# Fitting a helical minibinder to a Naegleria nucleoid-associated protein

A tyrosine near the N terminus of this Naegleria nucleoid-associated protein offered a hydrogen-bonding hydroxyl in a site rich in leucine, phenylalanine and methionine. Against that site lay a 72-residue minibinder of two helices. Every structure and outcome described here was predicted by computation, and no binding was measured.

Target sequence: MFNPGNLSKYLHLFQTSRMGKIGEKLTALRGHGEAGGLVRVTMTGLGKIEKLELDDKLSGKSLETIEDLVVSACNLAKDDLERQTTEEMMKLRSDPELLALFSQMFKKPGENY

Starting binder: SEEERREEIREYMELLQFAMRNEQIAVIALGALAKVSPDPEEKRRLQELARRARRKKAEFRREYRRAEAQLQ

The two are predicted to dock like this:
């Protein structure tokens, strides 16, 4: 059960943590996908499609062809975003100071590790 | 007043949206760390933390829907 006071306390703790800075980095990532040179998709770091660009040459294509290209471009954008996210998190594993801070941010109350 | 009550609900909904966003960030980060973890025990722990974040996000989403219904 959540009330405004408990929710505000939760959000304050999150915002003042190093997780807030990691979150800024991740949400700034953009995944890009392109299909057939005719469809381009840009996806935000949280997985929302930000932009869909359709080339004028699609006007001569069937709806089935356009749909297939859009699906392909979306999936490629997602793959690209996942690659970038993994690369950023690998940097975190390479920096023991950042990894320690990340682990500390997700401890349960009363947990000691 | 009724308008004050509705504004409080809208503010609560905004806080819930921000909370859901924060939990989604945690899901993404913990999931990615788990994928690159060479230690099976570390991987399992990271996956557990990601599941907890996913559940918390679902709780916030349910609260959001309830608050939204009060404005309908």
């Amino acid at each position: 059960m959540f009330n405004p006071g408990n929710l505000s306390k939760y959000l304050h703790l999150f915002q003042t943590s190093r997780m807030g800075k990691i979150g800024e980095k991740l949400t700034a990532l953009r995944g890009h996908g392109e299909a057939g040179g005719l469809v381009r998709v840009t996806m935000t770091g949280l997985g929302k499609i930000e932009k869909l660009e359709l080339d004028d040459k699609l006007s001569g294509k069937s709806l089935e062809t356009i749909e297939d290209l859009v699906v392909s471009a979306c999936n490629l954008a997602k793959d690209d975003l996942e690659r970038q996210t993994t690369e950023e998190m690998m940097k975190l594993r390479s920096d023991p100071e950042l990894l320690a801070l990340f682990s500390q941010m997700f401890k349960k109350p009363g947990e000691n590790y | 007043s009724e308008e004050e009550r509705r504004e409080e609900i809208r503010e609560y909904m905004e806080l819930l949206q921000f909370a859901m966003r924060n939990e989604q960030i945690a899901v993404i980060a913990l999931g990615a760390l788990a994928k690159v973890s060479p230690d099976p025990e570390e991987k399992r722990r990271l996956q557990e933390l990601a599941r907890r974040a996913r559940r918390k996000k679902a709780e916030f989403r349910r609260e959001y829907r309830r608050a939204e219904a009060q404005l309908q």

Each design was compared with the reference, the best binder up to that point, and its mutations were kept only if it came out ahead. Mutations arrived in groups, so none could be judged alone. Residues belong to the binder unless marked as the target's.

## The face of the first helix

The first design had tryptophan in place of Leu15, glutamine in place of Ile28 and asparagine in place of Ala32. Leu15 had touched target Leu7 and Leu11, Ile28 target Leu46, and Ala32 target Met89. Predicted affinity decreased sharply. The binder could not be placed reliably, perhaps because one nonpolar contact had become crowded and the others polar.

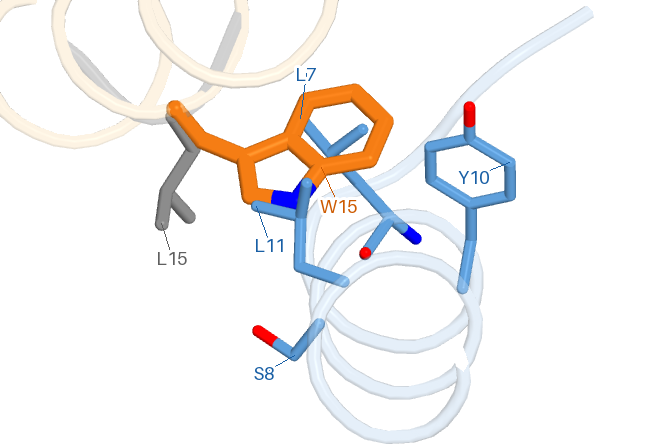
Tryptophan in place of Leu15 near target Leu7 and Leu11, with the old side chain gray, the new one orange and target residues blue. These views use one predicted model apiece and draw its polar contacts as dashes; the discussion ignores those that don't recur across predictions.

Next came lysine in place of both Arg21 and Ala29, and alanine in place of Leu49. The originals had rested on target Leu46, Met89 and Phe106, respectively. The calculation strongly disfavored this design. No convincing complex emerged, and a plausible cause was the charge that Lys29 brought to a hydrophobic patch.

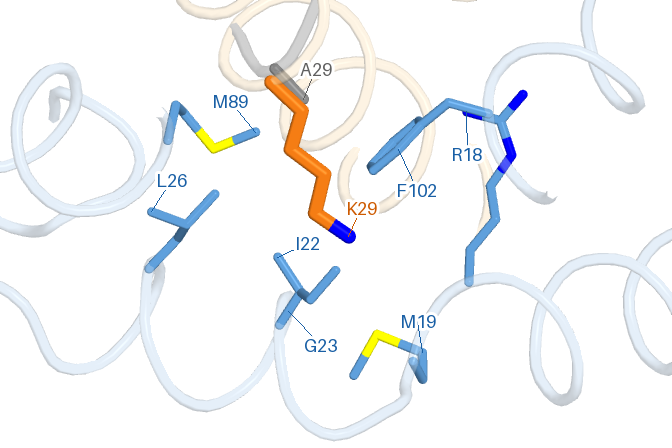
Lysine in place of Ala29, with target Ile22, Leu26, Met89 and Phe102.

## Beside the target's N terminus

Proline in place of Leu30 was combined with glycine in place of Phe60 and serine in place of Glu63. Leu30 had met target Phe102, Phe60 had covered target Phe2, Leu7 and Tyr10, and Glu63 had grazed target Phe2. The modelled interaction got weaker, and the binder's position became uncertain. Proline and glycine both tend to destabilize helices, which may have compounded the loss of nonpolar surface.

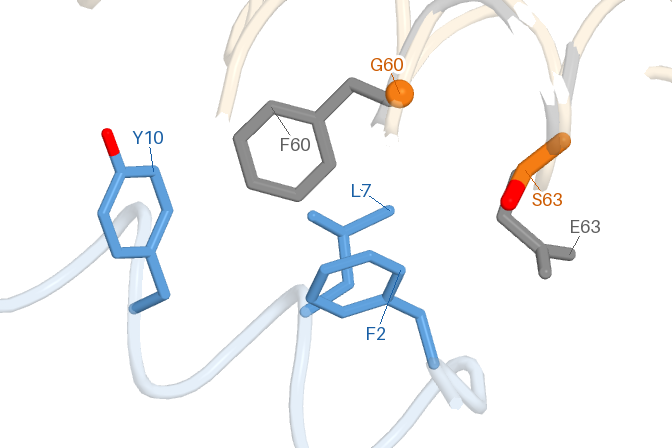
Glycine in place of Phe60 and serine in place of Glu63, with target Phe2, Leu7 and Tyr10.

Another design put arginine in place of Tyr12, glutamate in place of Arg52 and leucine in place of Phe60. Tyr12 had hydrogen-bonded to the backbone of target Phe2 and, like Phe60, touched target Leu7, while Arg52 had sat near target Lys108. Predicted affinity was essentially unchanged, so the reference stayed. The binder shifted, leaving Arg12 and Leu60 without steady partners and Glu52 against target Leu7. New contacts, and relief of the repulsion at position 52, may have offset the losses.

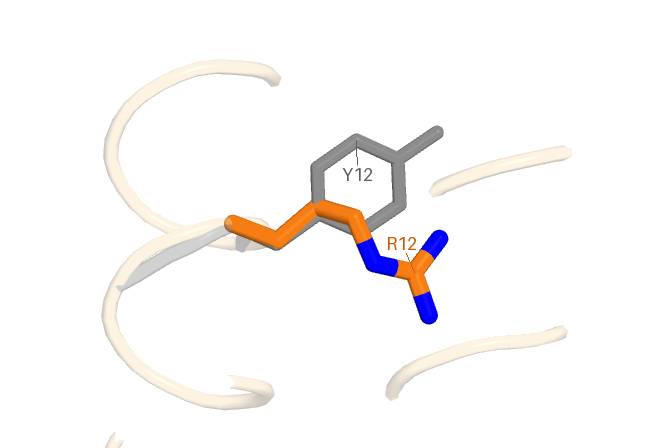
Arginine in place of Tyr12 on the binder.

## Around the turn between the helices

Leucine in place of Ile25 came with aspartate in place of Ala32 and glutamine in place of Glu42. Ile25 had lain on target Gly23, Thr27 and Leu46, Ala32 on target Met89, and Glu42 just within reach of target Arg93. The design was far inferior by the score and had no dependable binding geometry. A carboxylate against methionine probably cost hydration and earned little in return.

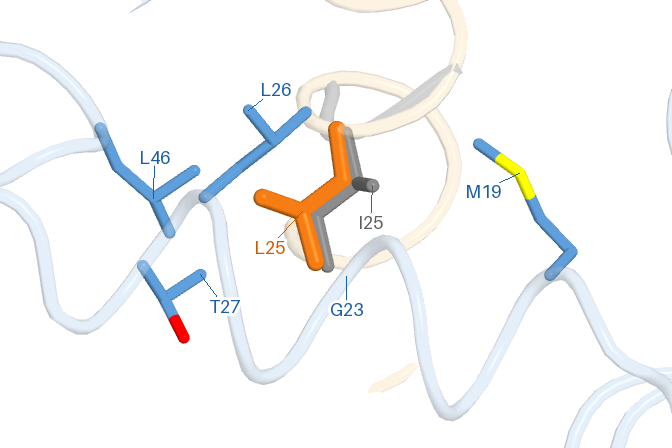
Leucine in place of Ile25, with target Gly23, Thr27 and Leu46.

The following design carried threonine in place of Ser37, glutamate in place of Arg45 and tyrosine in place of the binder's Leu46. Ser37 had brushed target Arg93, and the other two had lacked consistent partners. Predicted affinity increased, making this the reference. Thr37 hydrogen-bonded to target Arg93, Glu45 formed a salt bridge with target Lys107, and Tyr46 skimmed target Leu99 and Ser103. Complementing the positive charges at this edge of the site likely helped.

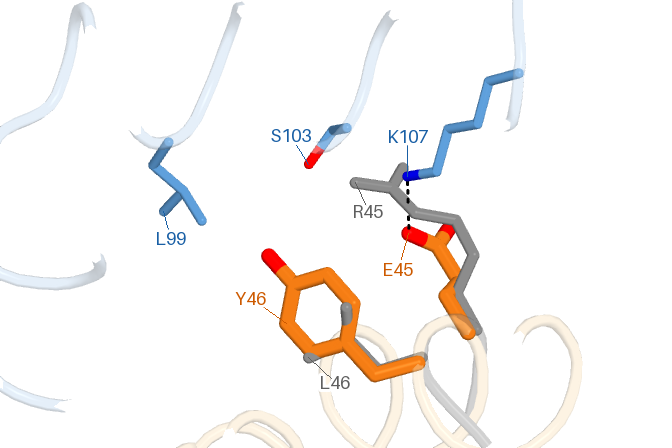
Glutamate in place of Arg45 and tyrosine in place of Leu46, with target Leu99, Ser103 and Lys107.

## Along the middle of the interface

To that reference were added isoleucine in place of Tyr12, serine in place of Asn22, glutamate in place of Ala32 and tyrosine in place of Arg52. Tyr12 had engaged target Phe2, Pro4 and Leu7, Asn22 target Phe14, Ala32 target Thr85 and Met89, and Arg52, faintly, target Phe106. The modelled interaction became much weaker. Glu32 gained a hydrogen bond to target Thr86 and Tyr52 reached target Lys108 and Pro109, but Ile12 disengaged, Ser22 scarcely met target Phe14, and Glu23 lost its hydrogen bond to target Tyr10. The losses apparently outweighed the gains.

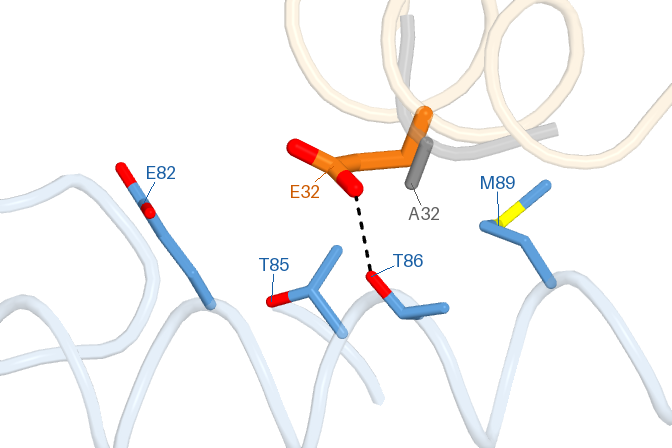
Glutamate in place of Ala32, with target Thr85, Thr86 and Met89.

Tryptophan in place of both Asn22 and Val36 accompanied valine in place of Phe60. Asn22 had leaned on target Phe14, Val36 on target Thr86 and Met90, and Phe60 on target Phe2 and Leu7. Predicted affinity fell steeply. No well-defined arrangement was found, possibly because the bulky indoles kept the first helix from seating.

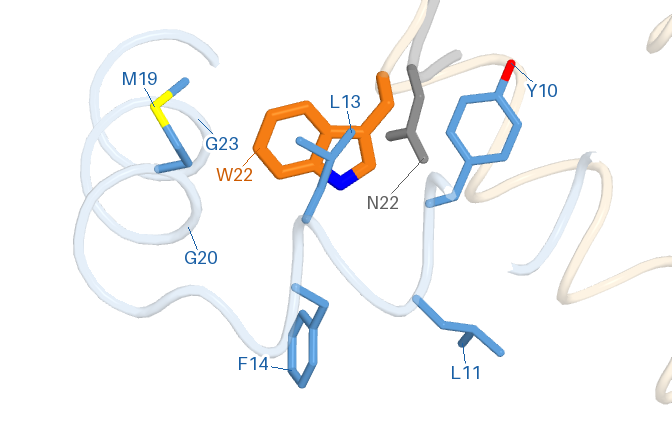
Tryptophan in place of Asn22, with target Tyr10, Phe14 and Met19.

Serine in place of Ala19 was tried with leucine in place of Glu42 and glutamine in place of Glu63. The originals had made only glancing contacts: Ala19 with target Leu7 and Leu11, Glu42 with target Arg93 and Leu99, and Glu63 with target Met1 and Phe2. By the score, the design was level with the reference, and it was not kept. Ser19 met target Tyr10 and Gln63 target Tyr113, but packing was lost elsewhere, suggesting an even trade.

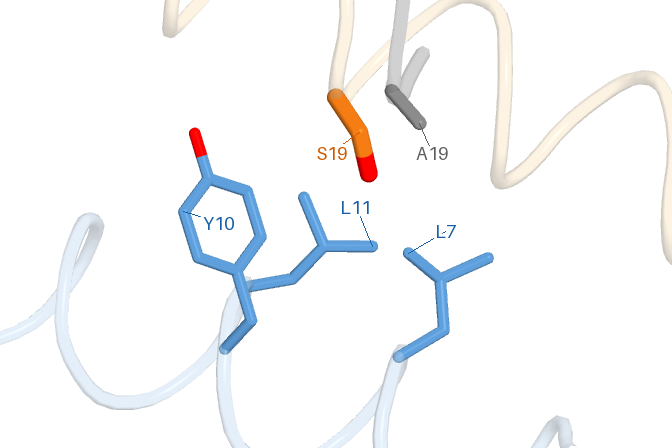
Serine in place of Ala19, with target Leu7, Tyr10 and Leu11.

## The patches around target Leu7 and Phe106

One design combined methionine in place of Leu15, serine in place of Ala26, phenylalanine in place of Leu49 and asparagine in place of Glu63. Leu15 had contacted target Leu7 and Leu11, Ala26 and Leu49 had shared target Phe106, and Glu63 had bordered the target's N terminus. The calculation favored it, and all four mutations entered the reference. Met15 additionally reached target Ser8, Ser26 and Phe49 stayed on target Phe106, and Asn63 settled against target Phe2. The flexible methionine and the pairing of aromatic rings may have improved the fit.

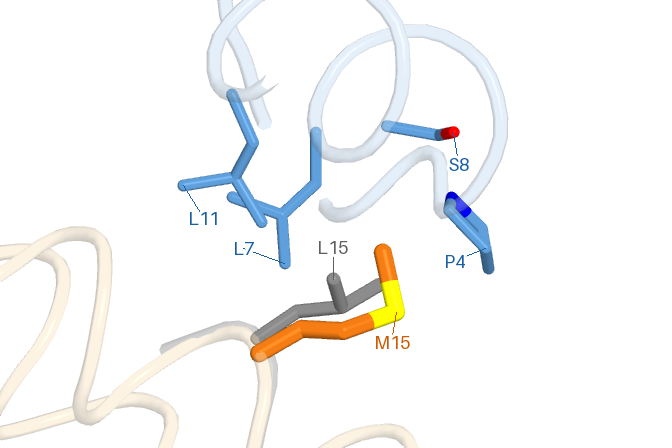
Methionine in place of Leu15, with target Leu7, Ser8 and Leu11.

Then came isoleucine in place of Leu30, glutamate in place of Phe49, glycine in place of Arg52 and valine in place of Phe60. The first three had adjoined target Phe106, Arg52 only lightly, while Phe60 had spanned target Leu7, Tyr10 and Tyr113. A large decrease in predicted affinity followed. In a shifted complex, Ile30 preserved the leucine's contacts, but Glu49 left target Phe106 and Val60 retained only target Tyr113. Removing both rings probably loosened the second helix's hold.

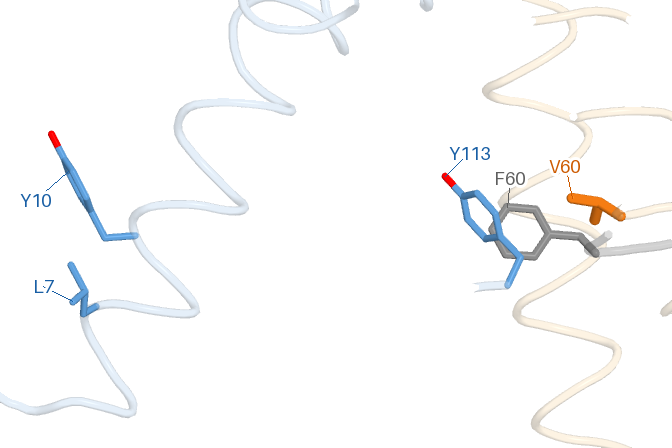
Valine in place of Phe60, with target Leu7, Tyr10 and Tyr113.

Tryptophan in place of both Phe49 and Arg52 was paired with isoleucine in place of Lys56. Phe49 had pressed on target Phe106 and Lys107, Arg52 had grazed target Phe106, and Lys56 had touched target Tyr113. This design was inferior by the score. Trp49 held only target Phe106, and neither Trp52 nor Ile56 found a lasting partner, so the added hydrophobic surface seemed to go unused.

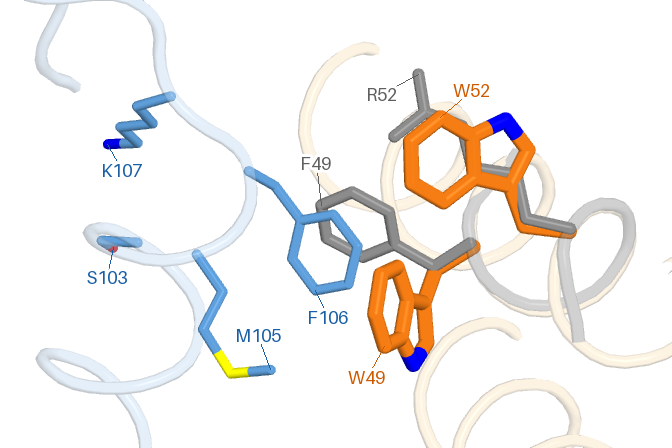
Tryptophan in place of Phe49 and Arg52, with target Phe106 and Lys107.

A further design had proline in place of Glu23, methionine in place of Ser26, phenylalanine in place of Pro38 and tyrosine in place of Phe60. Glu23 had hydrogen-bonded to target Tyr10, which Phe60 also touched. Ser26 had met target Phe106, and Pro38 had brushed target Arg93. The modelled interaction weakened greatly. Met26 extended to target Phe14 and Met19, but Pro23 and Phe38 made no stable contact, and Tyr60 lacked the contact with target Tyr113. Proline was a likely contributor, since it removed the hydrogen bond and could distort the helix.

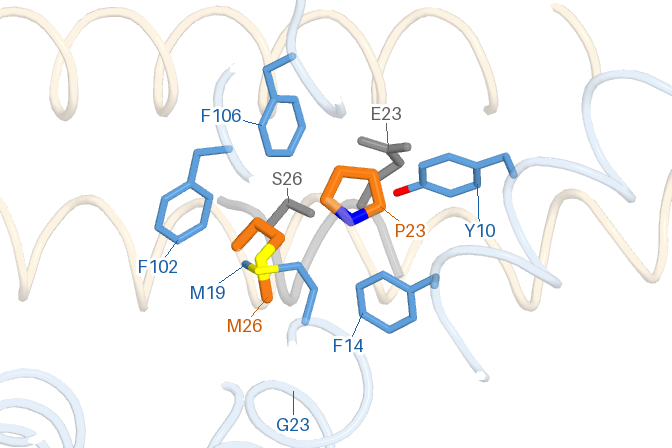
Methionine in place of Ser26 and proline in place of Glu23, with target Tyr10, Phe14, Met19 and Phe106.

Asparagine in place of Tyr12 came with phenylalanine in place of Leu33 and glutamine in place of Glu42. Tyr12 had covered target Phe2, Pro4 and Leu7, and Leu33 target Arg93, Leu99 and Phe102, with Glu42 at that patch's fringe. The design was heavily disfavored by the calculation. Phe33 reached target Met89, Leu92 and Leu98, whereas Asn12 kept only target Phe2. Broader packing at one end may have failed to repay the ring lost at the other.

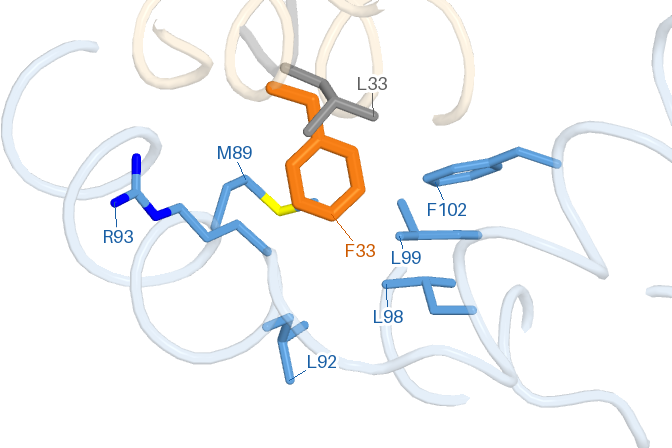
Phenylalanine in place of Leu33, with target Met89, Leu92, Arg93, Leu98 and Phe102.

Next, phenylalanine in place of both Tyr12 and Met15 joined tryptophan in place of Leu16 and leucine in place of Phe49. The first three had clustered on target Leu7, and Phe49 had rested on target Phe106 and Lys107. Predicted affinity decreased. The binder moved, Phe12 and Trp16 lost steady contact, Phe15 met target Phe2, and Leu49 kept only target Phe106. The neighboring rings were perhaps too bulky to gather around target Leu7.

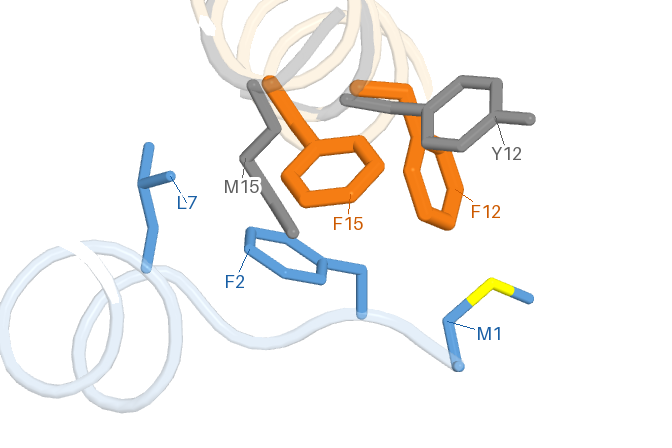
Phenylalanine in place of Met15 and Tyr12, with target Met1, Phe2 and Leu7.

## The rim of the interface

Glutamate in place of Phe18, glutamine in place of Arg21 and glutamate in place of Arg55 were introduced together. Phe18 had touched target Leu11 and Arg21 target Leu46, while Arg55 had no regular partner. The modelled interaction got stronger, and this became the reference. Glu18 and Gln21 kept the same partners and Glu55 remained free, so the local contacts did not explain the gain. A more negative binder may have suited the target's nearby basic residues, and Tyr12 also acquired a hydrogen bond to the backbone of target Tyr113.

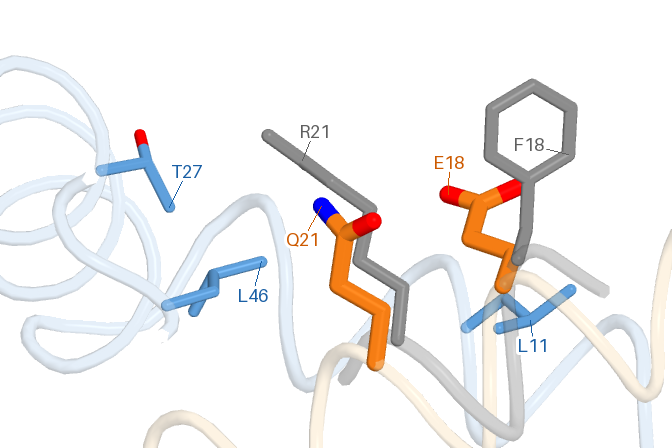
Glutamine in place of Arg21 and glutamate in place of Phe18, with target Leu11, Thr27 and Leu46.

Serine in place of Thr37, a reversion, was combined with leucine in place of both Glu59 and Gln70. Thr37 had by then only skimmed target Arg93, Glu59 had grazed target Glu111 and Tyr113, and Gln70 had lain on target Phe2. The design was superior by the score and replaced the reference. Ser37 had no steady partner and both leucines inherited the old contacts, while Lys56 gained packing on target Tyr10 and a hydrogen bond to target Tyr113. Removing a negative charge near target Glu111 and giving target Phe2 a nonpolar neighbor could each have helped.

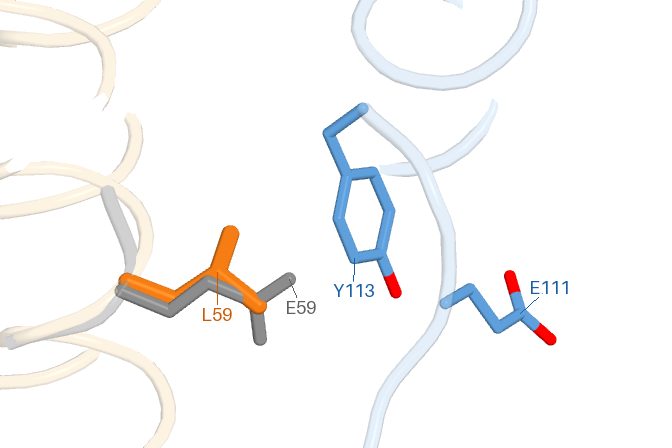
Leucine in place of Glu59, with target Glu111 and Tyr113.

## The interface as a whole

That last design was the best overall, with a confidently modelled interface and a predicted affinity far above that of the starting binder.

Its sequence: SEEERREEIREYMEMLQEAMQNEQISVIALGALAKVSPDPEEKREYQEFARRAREKKALFRRNYRRAEALLQ

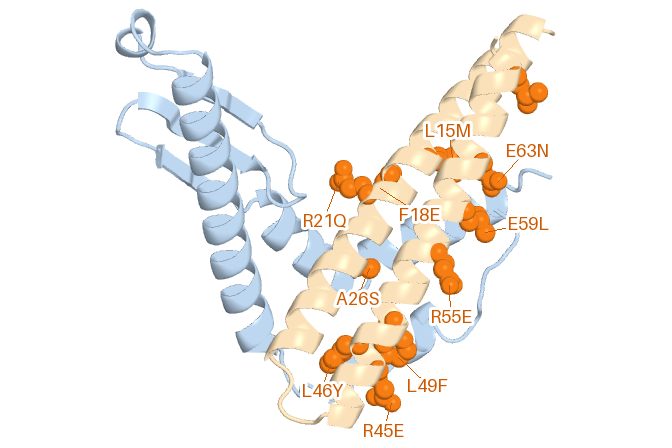
The whole final complex, with the target pale blue, the binder pale orange and side chains that differ from the start as orange spheres.

The predictions favored a largely nonpolar stripe along the first helix. Tyr12, Met15 and Leu16 gathered on target Leu7, Ile25 lay on target Gly23 and Thr27, and Ile28 met target Leu46. Small Ala29 and Ala32 faced target Met89, while Leu30 and Leu33 covered target Phe102. Within that stripe, polar Asn22 sat against target Phe14 and Glu23 hydrogen-bonded to target Tyr10. On the second helix, the favored designs offered aromatic rings, with Tyr46 by target Leu99, Phe49 on target Phe106, and Phe60 among target Leu7, Tyr10 and Tyr113. At the rim they had glutamine or glutamate in place of Arg21, Arg45 and Arg55.

The calculation disfavored designs with proline or glycine inside the helices, larger polar or charged residues at positions 29 and 32, or added tryptophans. No design that replaced Tyr12 or Phe60 came out ahead. Although these patterns came from grouped mutations, the predictions pointed toward keeping a closely fitted hydrophobic core, refining it modestly and tuning the charges around it.